# Fitting an antibody Fv to a Peptostreptococcus glutaredoxin-related protein

This site on the glutaredoxin-related protein from Peptostreptococcus posed a problem of mixed chemistry. Its helices and loops placed prolines, leucines and aromatic rings right beside acidic side chains, so a binder had to cover greasy surface without leaving carboxylates cut off from water or a polar partner.

Target sequence: MKKLYGSYLCPDCLPAIEFLENNNIDFEFVNITDSISSLKEFLYLRDNEAAFDNIKKENFVGIPCLVDNGKIYFQEEILNNEL

Starting Fv: VH: QLQLQESGPGLVKPSETLTLTCTVSGGSITSKLSPNVWIRQPPGKGLEWIGHIYRPTITNYNPSLKSRVTVSVDTSKNQFSLKLNSVAATDTALYYCARLAVIGGFFGFDIWGQGTLVTVSS VL: QSALTQPASVSGSPGQSITISCTGTSSDIGRLNYVSWYQQHPGKAPELMIYKVSKRPSGVSDRFSGSKSGNTASLTISGLQAEDEADYYCSSIGEDIETVFGGGTKLTVL

Co-folded model of the target and the binder:
Amino acid sequence: MKKLYGSYLCPDCLPAIEFLENNNIDFEFVNITDSISSLKEFLYLRDNEAAFDNIKKENFVGIPCLVDNGKIYFQEEILNNEL
Amino acid sequence: QLQLQESGPGLVKPSETLTLTCTVSGGSITSKLSPNVWIRQPPGKGLEWIGHIYRPTITNYNPSLKSRVTVSVDTSKNQFSLKLNSVAATDTALYYCARLAVIGGFFGFDIWGQGTLVTVSS
Amino acid sequence: QSALTQPASVSGSPGQSITISCTGTSSDIGRLNYVSWYQQHPGKAPELMIYKVSKRPSGVSDRFSGSKSGNTASLTISGLQAEDEADYYCSSIGEDIETVFGGGTKLTVL
């Protein structure tokens, strides 16, 4: 099951959610602004994956972030259908 | 084809409340993530974003108007509305409803109503 | 909404190219790619001409192009025609989907 970490408050996340839904791609949405537990789940990922190193250096949150079988995709990869 | 149409009074007295409604046809308000938006244009001036609403019922407003503005949705009528309290002459403008499209990182206002002129005058 | 600055007017002759600038901050133009441009003829609603900095909607002439550098986005109209005489607005989307418009630019075709 694919997991999308994101928030409805995030402008980058809305196009990604709409893309996945419109293409009938099954995913679990983890809304990181909805609960502390969801935020902690994302932060564990963000703090332990090298894919976020430059994101953290630039002071970005790192969402939307799609995880599928251990591989991490960010917004551009999602919208370009590189899944 | 999705269409938007503004309705409401053309004249409002100072200090009263302006209420406008946008009727959506050719599609459903609840079927999309795209924000439902209010934008205004004072005569001879530029466009000003007022605010928006999208699911799950998230709102955001222009900071300069936030204390006076409410945007709401009525899904049973397929409408969304603007309420602007305590109007003054500076609120005289052409009021548009619009859709902010989000597909593909678009974030552009691709569908606009025709606009409705509201004059604030005693 | 005073975050985006456009020139009040620009002018050009038929066949020429003109560029309209839109200057903001790193938080509305520099770091994000949600810049759009609108053409508004008198008495009409605005029409989307450019989105995502440089992309054209279906039906918009390839004479219209967009770009950005740093905190400044630009709309370029090549092969200027009389019908291009209109008001042009830029817009950006920021955090929490806060929308900002530029002040508008009147294009006159001489």

All structures and outcomes here were model predictions, and none came from experiment. Binder residues carry HC (heavy chain) or LC (light chain), and unprefixed residues belong to the target. Numbering runs sequentially along each chain, without an antibody scheme.

## Round 1

Following HC L33F, HC G104K and LC Y34Q, the Fv was predicted to bind far less tightly than the start. HC Leu33 had rested against Tyr8, Ile17 and Glu18, while LC Tyr34 had hydrogen-bonded to Asp12 and Gln75. The variant could not be placed reliably, leaving the cause open.

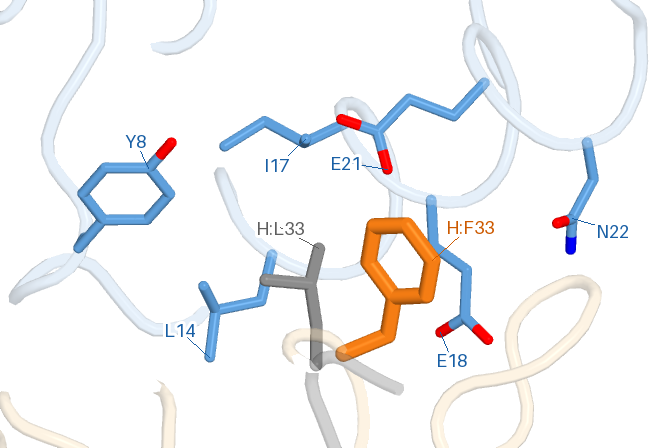
HC L33F overlaid on the earlier pose near Tyr8, Ile17 and Glu18, with the old side chain gray, the new one orange and target residues blue. Here and below, any dashes link polar atoms that lie close in one sampled model; the discussion ignores those that don't recur across predictions.

## Round 2

The variant with HC S34Y, R55K and I58M was likely a much looser binder than the start. HC Ile58 had leaned on Tyr8, and HC Ser34 had grazed Glu18. A bulky tyrosine may have crowded CDR-H1, but there was no dependable structure to check.

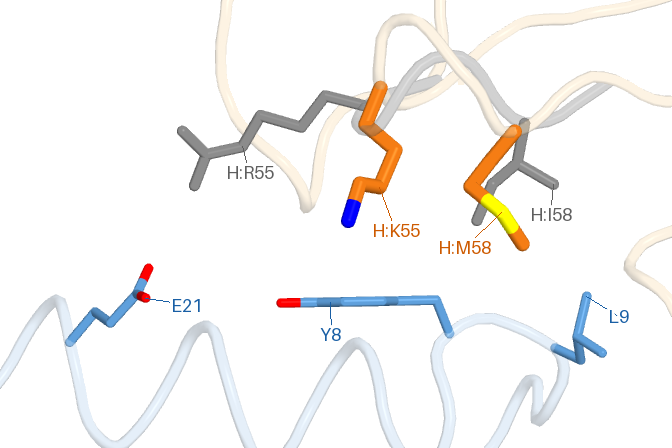
HC I58M and R55K with Tyr8, Leu9 and Glu21.

## Round 3

HC L33R with LC D96N and E98R produced far looser predicted binding than the start. Adding positive charge near an acidic site was not enough, perhaps because arginine suited the hydrophobic neighbors of HC Leu33 poorly. The new contacts remained uncertain.

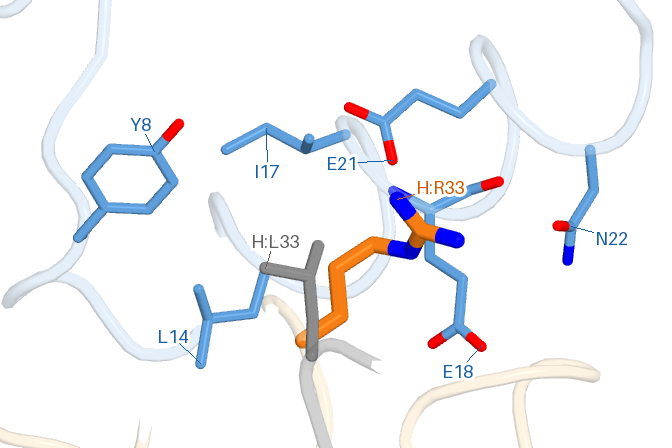
HC L33R overlaid on the earlier pose beside Tyr8, Ile17 and Glu18.

## Round 4

Given HC L33R, HC F107W and LC E98R, the Fv was expected to bind far worse than the start. HC Phe107 had covered Pro11, Leu14 and Pro15. With both arginines repeated and no trustworthy complex, the tryptophan could not be judged separately.

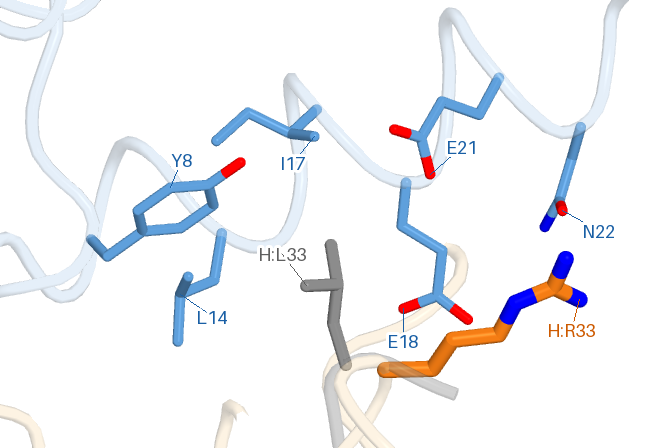
HC L33R superimposed on the earlier pose near Leu14, Ile17 and Glu21.

## Round 5

After HC I103F with LC Y34F and G94N, modelled binding was far weaker than at the start. Phenylalanine lacked the hydroxyl that LC Tyr34 had offered Asp12 and Gln75, and the other replacements added bulk at marginal contacts. Either could have mattered, as no clear binding orientation emerged.

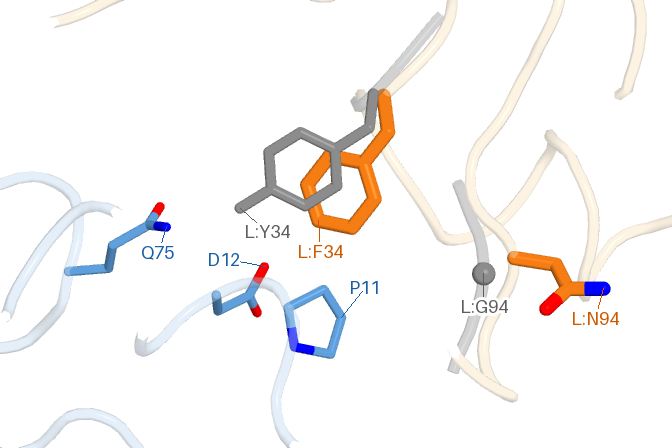
LC Y34F and G94N overlaid on the earlier pose with Pro11, Asp12 and Gln75.

## Round 6

The combination of HC Y54F, I58K and F107Y was likely far looser than the start, which remained the best design so far. It altered residues facing both Tyr8 and the proline patch. Lysine may have been a poor substitute for HC Ile58 against Tyr8, though the pose was too uncertain to tell.

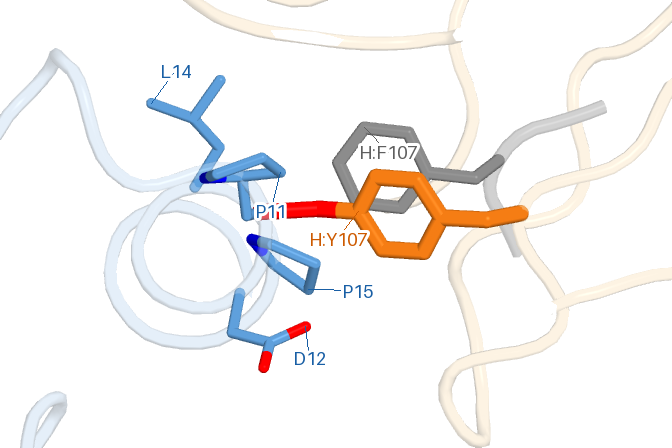
HC F107Y with Pro11, Asp12, Leu14 and Pro15.

## Round 7

Compared with the start, HC V102M, HC I103N and LC K52G gave about equivalent computed binding and were not kept. HC Met102 still met Leu14 but no longer Glu18, and the other two positions lost their faint contacts. Hydrogen bonds from HC Tyr54 to the Tyr8 backbone and LC Arg31 to the Glu58 backbone also disappeared, suggesting that neither was essential.

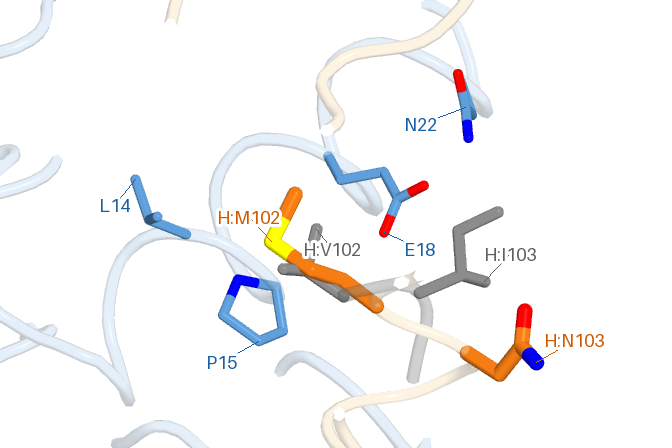
HC V102M and I103N with Leu14, Pro15, Glu18 and Asn22.

## Round 8

With HC Y54F, LC L32Y and LC D96S, the Fv was expected to bind far better than the start, and all three were carried forward. LC Leu32 had made no lasting contact, whereas LC Tyr32 lay against Pro11 and Asp12. Nearby, LC Arg31 traded its Glu58 hydrogen bond for a salt bridge to Asp12, and LC Ile93 reached Pro11.

HC Phe54 gave up the backbone hydrogen bond but touched Tyr8 and Leu14, while LC Ser96 only brushed Leu9. Aromatic rings sit well against proline, making LC Tyr32 a plausible contributor, although it was never tested alone.

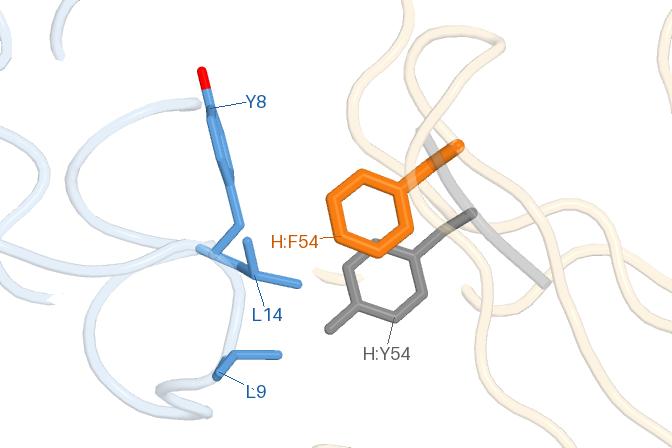
HC Y54F with Tyr8, Leu9 and Leu14.

## Round 9

Following HC L33K, I58E and F107Y, predicted binding was less tight than for the round 8 design. HC Lys33 left Tyr8, Leu14 and Ile17 for Glu18 and a hydrogen bond with Asn22, and HC Glu58 put a charge against Tyr8. The lost hydrophobic cover may have outweighed a new hydrogen bond from HC Tyr107 to the Pro11 backbone.

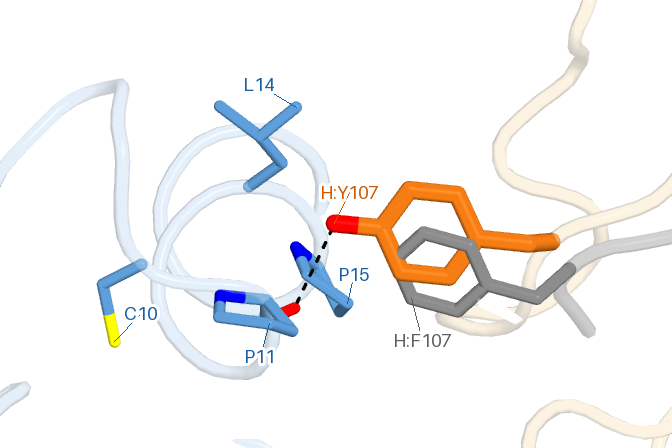
HC F107Y with Cys10, Pro11, Leu14 and Pro15.

## Round 10

The variant with HC L33Y, F54Y and F107W was likely tighter than the round 8 design and became the best design so far. HC Tyr33 kept the leucine's contact with Ile17, extended along Glu18 and hydrogen-bonded to Glu21, which also gained a salt bridge from HC Lys32. HC Tyr54 recovered its bond to the Tyr8 backbone.

HC Trp107 covered Leu14 as well as both prolines, and hydrogen-bonded to the Pro11 backbone. Each replacement paired a ring with a hydrogen-bond donor, which probably suited this mixed surface.

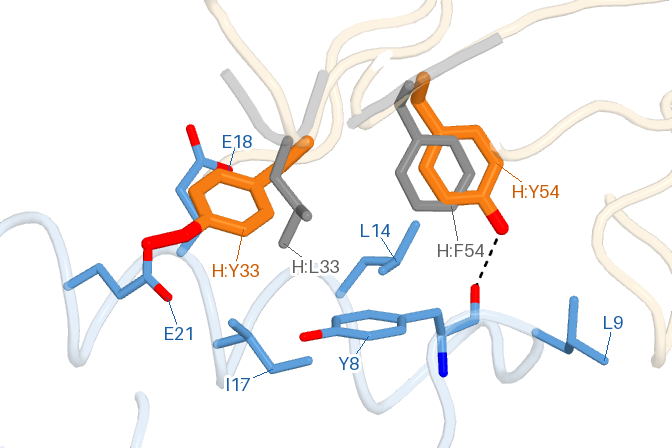
HC L33Y and F54Y with Tyr8, Leu14, Ile17, Glu18 and Glu21.

## Round 11

LC G94I produced roughly the same predicted binding as the best design so far and was dropped. Like the glycine, isoleucine only skimmed Pro11, so its extra bulk apparently found little to cover. Contacts gained elsewhere brought no clear benefit.

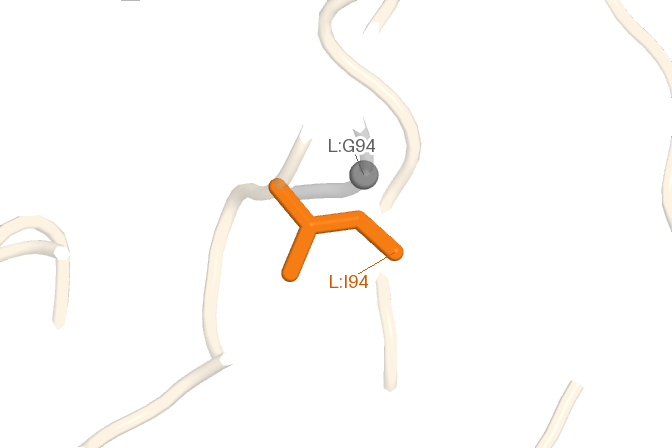
LC G94I, with no target residue close enough to draw.

## Round 12

Given HC F106G alone, the Fv was expected to bind better than the round 10 design, and the replacement was kept. Neither residue contacted the target steadily, so the effect was presumably indirect. HC Val102 gained Pro15 and Glu18, and LC Ser96 formed a backbone-to-backbone hydrogen bond with Leu9, while HC Ile103, LC Ile93 and LC Ile97 lost some contact.

Glycine may have let CDR-H3 settle differently. Similar gains had appeared in round 11, however, so the contacts did not fully explain the result.

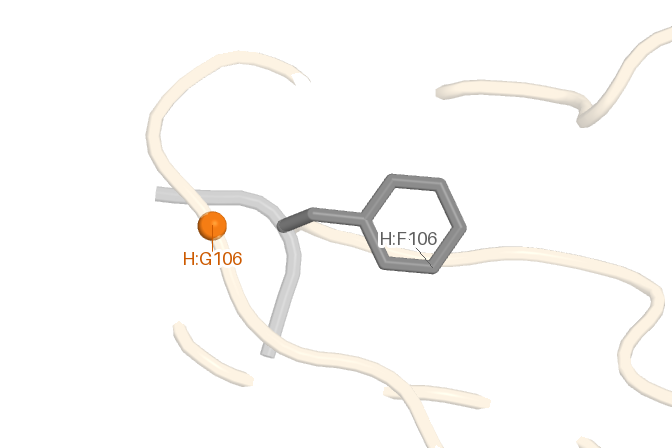
HC F106G, with no target residue within drawing range.

## Round 13

After LC Y34T, S96D and I97L, the Fv was predicted to bind about as tightly as the round 12 design, which stayed in place. LC Asp96 preserved the backbone bond to Leu9, and LC Leu97 still met Pro11. LC Thr34 lost the hydrogen bonds to Asp12 and Gln75, suggesting that they were dispensable here or offset by the other replacements.

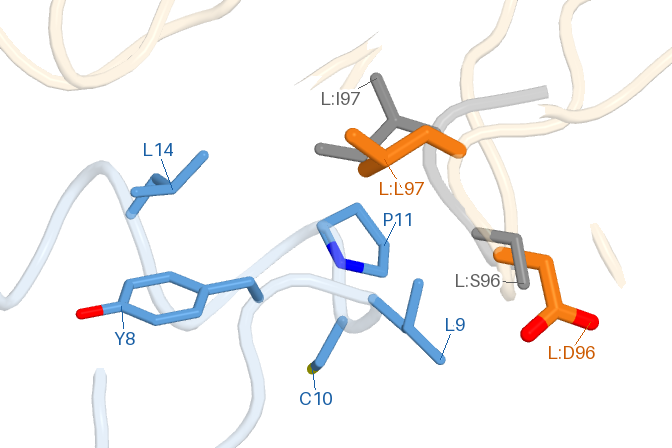
LC I97L and S96D with Tyr8, Leu9, Pro11 and Leu14.

## Round 14

The variant carrying HC W107L with LC Y32K and I97Y was likely far looser than the best design so far. HC Leu107 hardly reached Pro11, losing the tryptophan's hydrogen bond and broad coverage. LC Lys32 formed a salt bridge with Asp12 but left Pro11, and the LC Ser96 bond to Leu9 disappeared. Although LC Tyr97 touched Pro11 and Leu14, it apparently could not compensate for the missing rings.

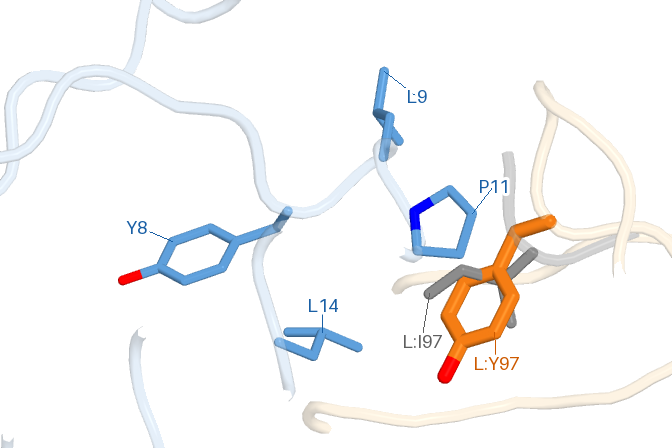
LC I97Y with Tyr8, Leu9, Pro11 and Leu14.

## Round 15

Against the best design so far, HC R55W with LC Y34R and K52I produced far looser computed binding. HC Trp55 stayed on Tyr8 without the arginine's hydrogen bond. LC Arg34 made a salt bridge to Asp12 but lost Gln75, and LC Ile52 made no steady contact. Elsewhere, LC Tyr32 left Pro11 and HC Lys32 lost its salt bridge, so the cost may have been spread across the interface.

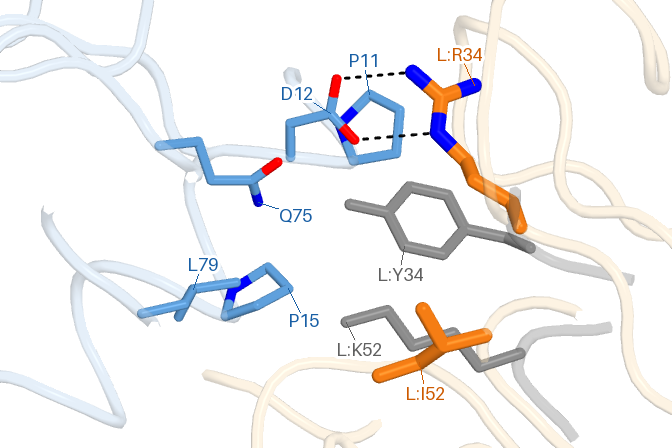
LC Y34R and K52I with Pro11, Asp12, Gln75 and Leu79.

## What this target wants from a binder

The round 12 design was the best overall, with far better predicted binding than the start. It carried HC L33Y, F106G and F107W, plus LC L32Y and D96S.

Final Fv: VH: QLQLQESGPGLVKPSETLTLTCTVSGGSITSKYSPNVWIRQPPGKGLEWIGHIYRPTITNYNPSLKSRVTVSVDTSKNQFSLKLNSVAATDTALYYCARLAVIGGGWGFDIWGQGTLVTVSS VL: QSALTQPASVSGSPGQSITISCTGTSSDIGRYNYVSWYQQHPGKAPELMIYKVSKRPSGVSDRFSGSKSGNTASLTISGLQAEDEADYYCSSIGESIETVFGGGTKLTVL

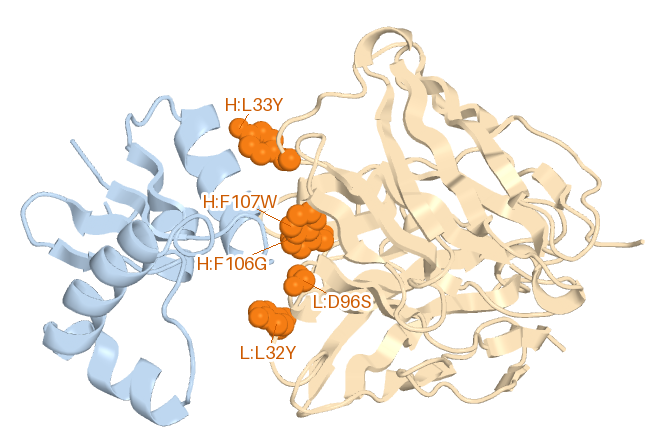
The final complex, with the target pale blue, the binder pale orange and side chains that differ from the start as orange spheres.

The predictions favored aromatic cover around Pro11: tryptophan at HC 107, reaching Leu14 and Pro15 too, and tyrosine at LC 32. Along the helix, they favored HC Tyr33 spanning Ile17 to Glu21, supported by HC Lys32. HC Tyr54, HC Arg55 and HC Ile58 held Tyr8 through hydrogen bonds and nonpolar contact. Glycine at HC 106 was the only gain isolated to a single replacement.

There was latitude at LC 94, and at LC 96, which bonded through its backbone. LC Tyr34 engaged Asp12 and Gln75, yet threonine was tolerated in one combination.

The predictions disfavored variants with positive charges at HC 33, LC 32 or LC 34, either charge at HC 58, or leucine at HC 107, though each came with other replacements. Despite the site's acidity, variants that traded a ring for a salt bridge to Asp12 were predicted to bind much more weakly.